Reading the interface of a nanobody designed against Naegleria enhancer of rudimentary homolog

The target was enhancer of rudimentary homolog from Naegleria. The site was a mostly helical surface bordered by loops, with a hydrophobic patch among charged side chains. All the structures and effects here came from computational predictions assessed at the interface, and none was measured.

Target sequence: MSKGHSILLVQFEKSAQSRTYFDYESVSEMADGVCKLFERSLKKINSSKSKVQYSVADLHDWIDRLTDITCLTFKDAAYIPHDRDWIKKTVYNHLKKTVEKANKSNNNNN

Starting nanobody: QVQLVESGGGPVEAGGSLRLSCAASGRDASFYNYAWFRQAPGKEREFLSVLRWTTGTSSIADSVKGRFTMSRDPAKITVYLQMNGLKPEDTAVYYCAAIAFFRFSDSPRPSDMDDWGQGTQVTVSS

Predicted structure:
Amino acid sequence: MSKGHSILLVQFEKSAQSRTYFDYESVSEMADGVCKLFERSLKKINSSKSKVQYSVADLHDWIDRLTDITCLTFKDAAYIPHDRDWIKKTVYNHLKKTVEKANKSNNNNN
Amino acid sequence: QVQLVESGGGPVEAGGSLRLSCAASGRDASFYNYAWFRQAPGKEREFLSVLRWTTGTSSIADSVKGRFTMSRDPAKITVYLQMNGLKPEDTAVYYCAAIAFFRFSDSPRPSDMDDWGQGTQVTVSS
């Protein structure tokens, strides 16, 4: 079994019909997936307005507006449940590492 | 996009109180913040209050601070404007409006709003 395999459980709206899940090969891919869902939501909501830059605070606000969100990560032959706050921290740390990697790449090219 | 229906307007005596309601509906209603504006005849729409949906925290325009308060009912995506100490100058059409959560401002302009209700008339007599 792949360590860090992740199942993201999401309820977007009050209706139970909006429940769905996504699976990812790693926690890092799960974090990217959350960012993609957020970006899709922004595009739908902001379709008639000028382009808007967003922050981690906006991403966290979006996560807080979801009716429910939970992540299950595979570790030691079992799936460990993680709550909304863990997901917010995980996505923040992922974005921070992505920025650090990009800065290091730019320095190496210069 | 959200649909907004205001209610609770009508005639009221000077010094009286009135509570306006705005029911929001639509698949994305929880991804907006909500505001109250008003428009007196011959005047531009005036900002009154905006509420951040997730926290229920509101900002109130200085012109009505101390008299008007904004609140919410998270169970039914409804916001309220409680108006106390009403004056004839408060006579206007009152509008509920919605703004996408990532464009929140403590004092949004009418042009910043994404969706508008039809408005409810408040008439304050002496």

Numbering runs sequentially along each chain, with no antibody scheme. At the start, the binder's Phe31 in CDR1 and Phe101 and Phe102 in CDR3 covered the target's patch around Leu42, Ile45 and Trp62, while several CDR1 residues hydrogen bonded to the target's Arg65. Each mutant was one swap in the binder, made on the current lead and compared with it.

The modeled complex suggested that Ser30 to Leu tightened binding greatly. Serine in this CDR1 position had offered only a backbone hydrogen bond to the target's Arg65. Leucine kept it and also lay against the target's Glu13 and Lys14, whose side chains have greasy stems. Elsewhere, the binder's Ile77 reached Lys14, and its Asp28 moved away from the like charge of Glu13 and met the target's Ile45. Added packing and less repulsion probably both helped. This mutant became the current lead.

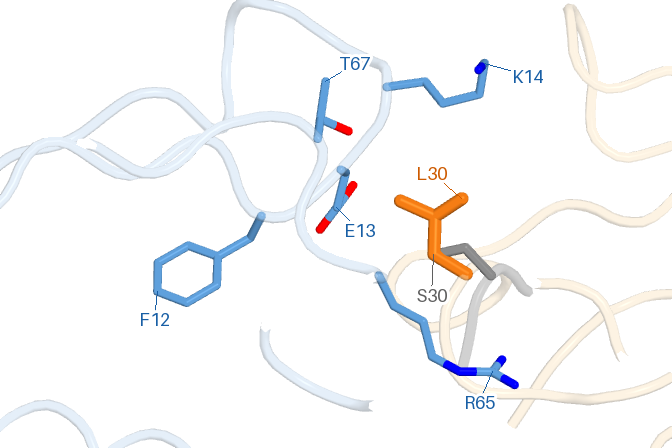
Ser30 to Leu by the target's Glu13, Lys14 and Arg65, with the old side chain gray, the new one orange and target residues blue. The close-ups each come from a single predicted structure, whose polar contacts are dashed; some don't hold up in repeat predictions, and the text doesn't count them.

The Asp28 to Pro mutant was expected to bind less tightly than the current lead. Aspartate had formed a salt bridge with the target's Lys44 and touched Ile45. Proline kept only the Ile45 contact, and the binder's Ile77 came off Lys14. Losing the charge pair was a likely cost, so Asp28 stayed.

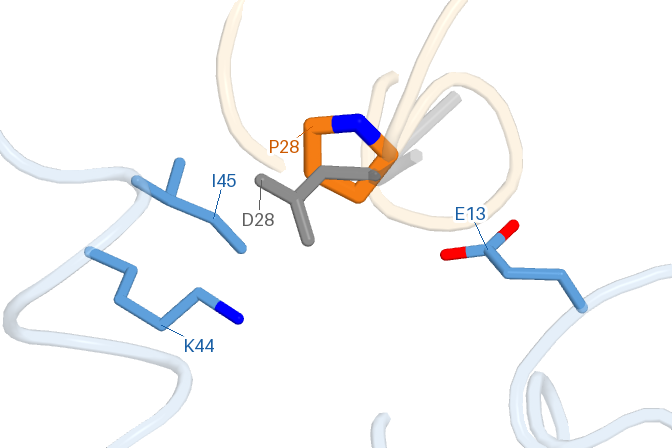
Asp28 to Pro by the target's Glu13, Lys44 and Ile45.

For Phe31 to Thr, the predicted verdict was strongly unfavorable. The ring had nestled against the target's Ile45, Trp62, Arg65 and Leu66. The mutant could not be placed reliably, so its contacts were unknown, but a short, polar threonine would probably leave much of that surface uncovered.

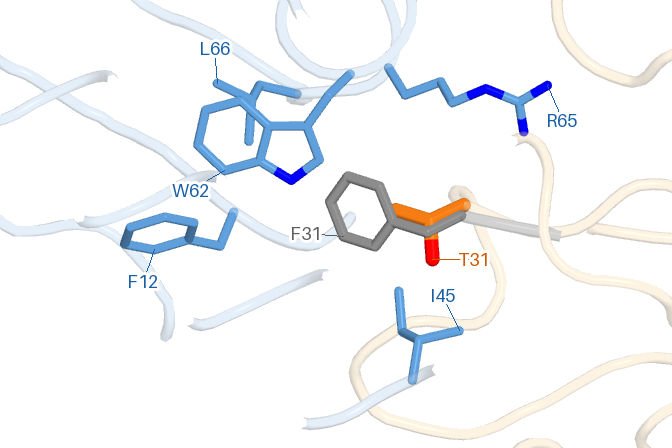
Phe31 to Thr laid onto the earlier pose, by the target's Ile45, Trp62, Arg65 and Leu66.

With Phe102 to Leu in place, the binder fell far short of the current lead in the prediction. Phenylalanine had rested on the target's Leu42, Ile45 and Asn46. Leucine kept the hydrophobic character, yet no dependable binding geometry emerged, and the contacts did not explain why.

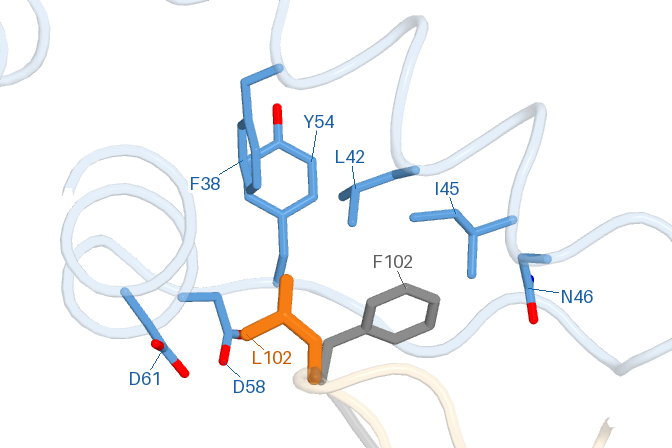
Phe102 to Leu laid onto the earlier pose, by the target's Leu42, Ile45 and Asn46.

The computed effect of Phe31 to Tyr on binding was very unfavorable. The swap added just a hydroxyl to the ring that sat against the target's Ile45, Trp62, Arg65 and Leu66. The mutant's position on the target was too uncertain to show what that group did, and Phe31 was retained.

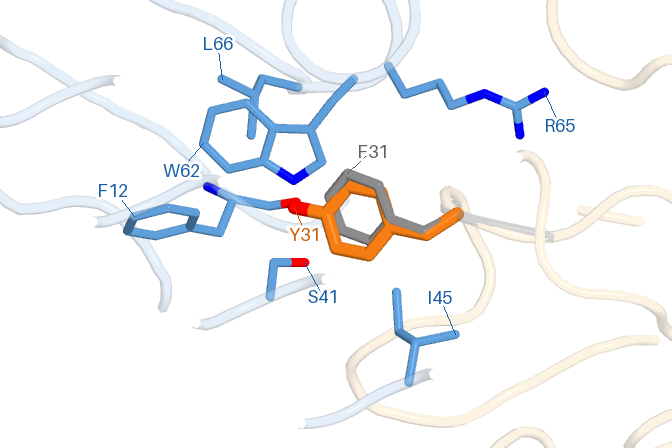
Phe31 to Tyr laid onto the earlier pose, by the target's Phe12, Ile45, Trp62 and Arg65.

Once Ala100 was swapped to Trp, the binder was predicted to hold the target far more loosely. This CDR3 alanine had only grazed the target's Ile45, and the mutant gave no trustworthy complex. Such a light contact need not mean spare room, and the bulky indole may have crowded the interface or the binder's own loop.

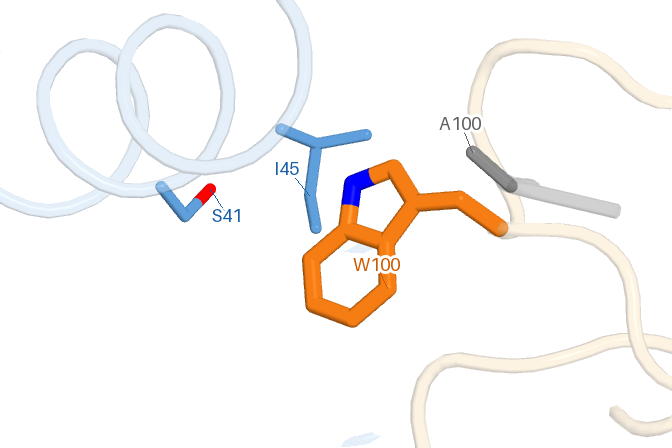
Ala100 to Trp by the target's Ser41 and Ile45.

The model suggested that Phe101 to Pro loosened binding sharply. Phenylalanine had spanned the target's Phe38, Leu42, Asp58, Asp61, Trp62 and Arg65, and with proline the binder found no convincing placement. Proline removes the ring and restricts the backbone, and either could have mattered. The Leu30 mutant remained the current lead.

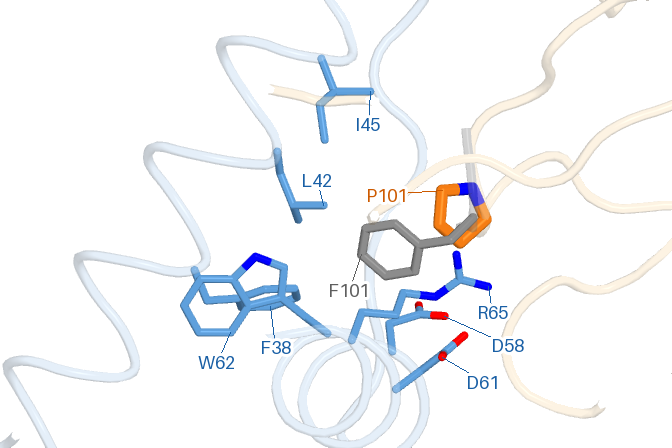
Phe101 to Pro laid onto the earlier pose, by the target's Phe38, Leu42, Trp62 and Arg65.

The Asn33 to Asp mutant was expected to bind more tightly than the current lead. Asparagine in this CDR1 position had hydrogen bonded to the target's Arg65, and aspartate turned that into a salt bridge. The two side chains are nearly the same shape, so the gain most likely came from the charge. Asp33 was carried forward alongside Leu30.

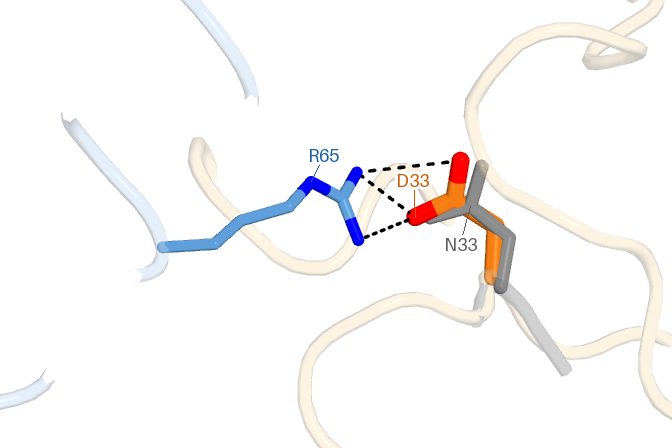
Asn33 to Asp by the target's Arg65.

For Tyr32 to Phe, the modeled verdict was about neutral. Both residues leaned on the target's Ile45 and made a backbone hydrogen bond to Arg65. Neither contact needed the hydroxyl, which probably explained the indifference. The current lead kept Tyr32.

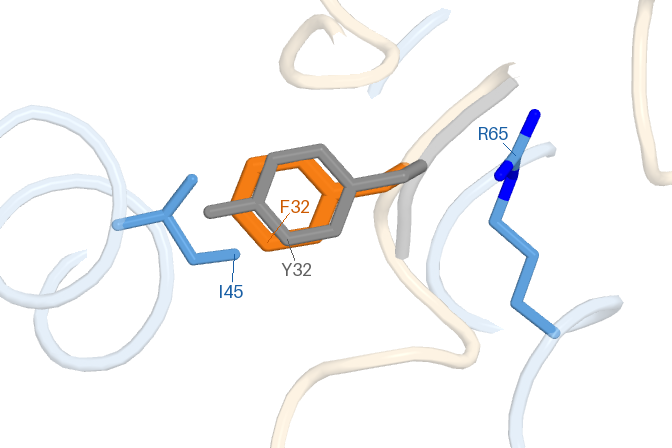
Tyr32 to Phe by the target's Ile45 and Arg65.

With Phe102 to Asn in place, the binder outperformed the current lead in the prediction. The ring had been touching the target's Leu42, Ile45, Asn46 and Val52. Asparagine kept the Leu42 contact and hydrogen bonded to Asn46, while the binder's Ala100 and Phe101 settled onto Ile45. The position seemed to reward a polar partner for Asn46, with neighbors taking over some of the packing. Leucine could not have made that bond, though this alone did not explain its much poorer showing than phenylalanine. Asn102 joined the current lead.

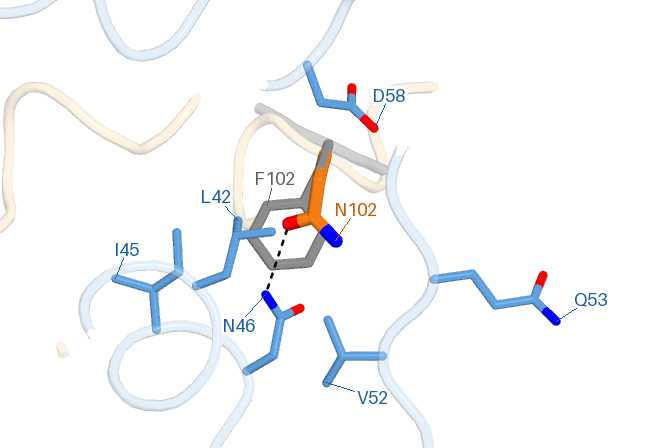
Phe102 to Asn by the target's Leu42, Ile45, Asn46 and Val52.

The computed effect of Arg27 to His was essentially nil. Arginine in this CDR1 position had lain against the target's Glu13, close to the like charge of Lys44. Histidine kept the packing, added a hydrogen bond to Glu13 and shed the repulsion. The contacts looked better and so did not account for the tie. Arg27 stayed.

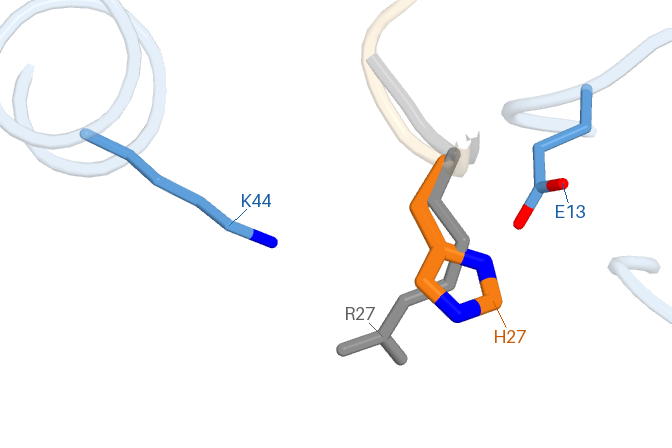
Arg27 to His by the target's Glu13 and Lys44.

Once Leu30 was swapped to Asp, predicted binding became much looser. Leucine had rested on the target's Glu13 and made the backbone hydrogen bond to Arg65, whereas the mutant could not be positioned with any certainty. Aspartate would give up the hydrophobic packing and put a negative charge beside Glu13, a plausible double penalty. Leu30 was retained.

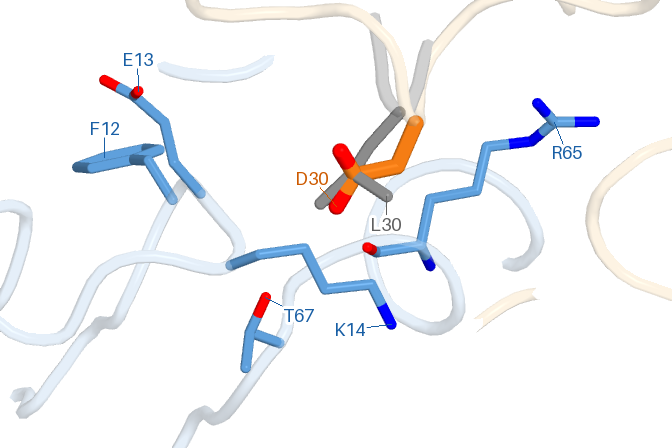
Leu30 to Asp laid onto the earlier pose, by the target's Glu13, Lys14 and Arg65.

The modeled complex suggested that Asn102 to Gly loosened binding. Glycine lost the Leu42 contact and the hydrogen bond to Asn46, and merely brushed the target's Asp58. The binder's Phe101 gained Phe38 but left Asp58 and Asp61, its Thr54 met Asp64, and its Asp28 stopped packing against Lys44. Asparagine therefore seemed to offer more than just being smaller than phenylalanine, and it stayed.

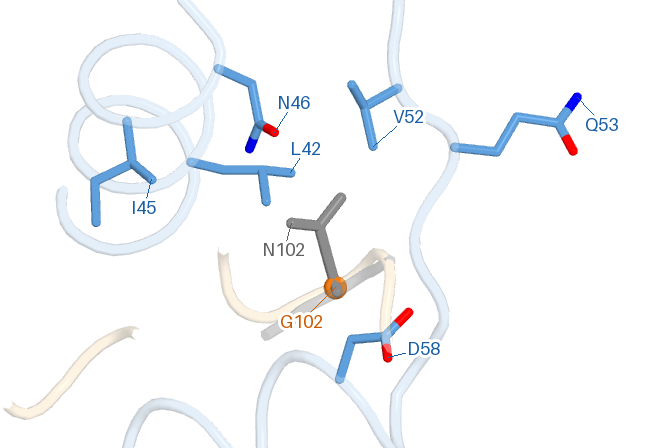
Asn102 to Gly by the target's Leu42, Asn46 and Asp58.

The Phe101 to Val mutant was expected to bind less tightly than the current lead. The ring had reached the target's Leu42, Ile45, Asp58, Asp61, Trp62 and Arg65, but valine touched only Arg65. Together with the proline result, this suggested that the position needed a large side chain to reach across the patch. Phe101 remained.

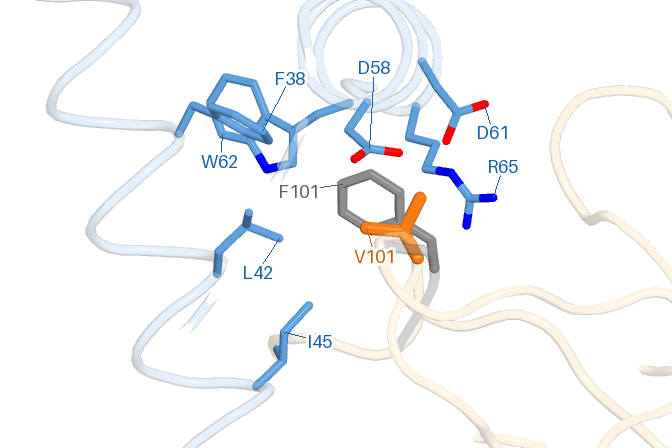
Phe101 to Val by the target's Leu42, Ile45, Trp62 and Arg65.

For Ser111 to Asp, the predicted verdict was roughly neutral. This CDR3 serine had made a backbone hydrogen bond to the target's Lys49 in the starting design, but it had no lasting contact in the current lead. Aspartate found none either, so the new charge apparently had nothing to pair with. Ser111 was kept.

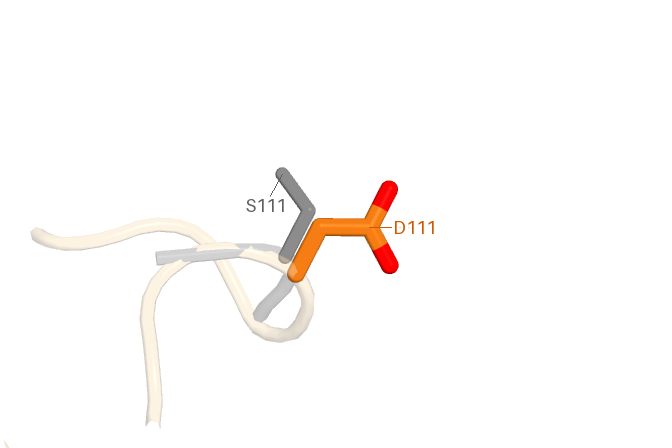
Ser111 to Asp, with no target residue close enough to be drawn.

With Phe31 to Tyr in place, this time on the lead carrying Asp33 and Asn102, the binder about matched the current lead in the prediction. Tyrosine kept the ring's contacts with the target's Trp62, Arg65 and Leu66, added Ile45, and hydrogen bonded to the backbone of Phe12. Perhaps offsetting this, the binder's Asp28 drew near the like charge of Glu13, and its Arg27 lost contact with that residue. The same swap had fared far worse earlier, so its effect may have depended on the surrounding residues, or the uncertain earlier model may have overstated the harm. Phe31 stayed.

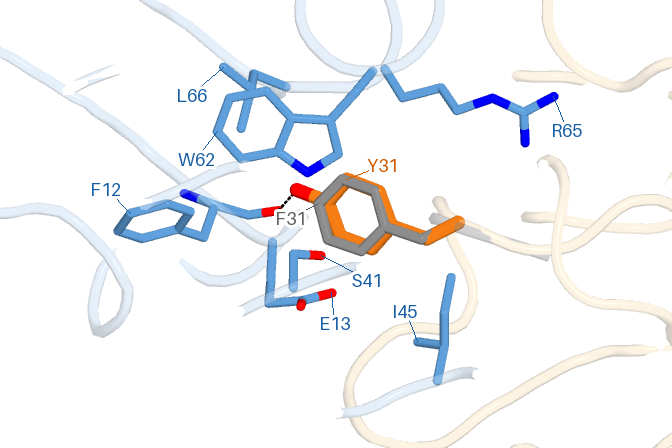
Phe31 to Tyr by the target's Phe12, Glu13, Ile45, Trp62 and Arg65.

The best design overall combined Ser30 to Leu, Asn33 to Asp and Phe102 to Asn. It was predicted to bind far better than the starting nanobody, and its interface was modeled with confidence.

Final nanobody: QVQLVESGGGPVEAGGSLRLSCAASGRDALFYDYAWFRQAPGKEREFLSVLRWTTGTSSIADSVKGRFTMSRDPAKITVYLQMNGLKPEDTAVYYCAAIAFNRFSDSPRPSDMDDWGQGTQVTVSS

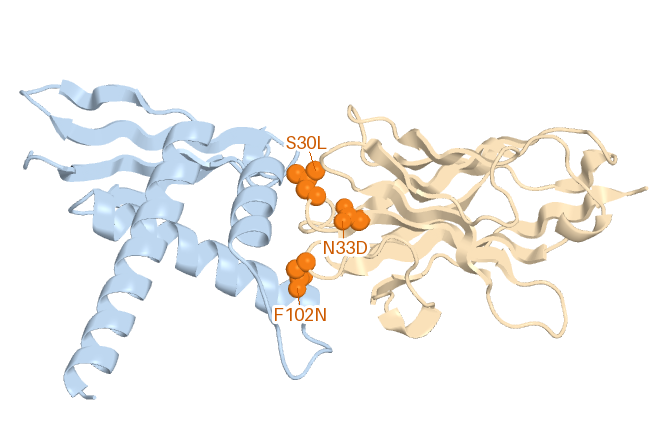
The whole final complex, with the target pale blue, the binder pale orange and the side chains that differ from the start as orange spheres.

For this target, the predictions favored large aromatic side chains at binder positions 31 and 101, covering the target's Trp62, the stem of Arg65 and the nearby Leu42, Ile45 and Leu66. Phenylalanine was the dependable choice at both. Around that core, they favored leucine at 30 against the target's Glu13, aspartate at 28 for Lys44, aspartate at 33 for Arg65, and asparagine at 102 for Asn46. The swaps tried at 27, 32 and 111 made little difference. The predictions argued against shrinking either core ring, and against proline at 28 or 101, a negative charge at 30, tryptophan at 100, and leucine or glycine at 102.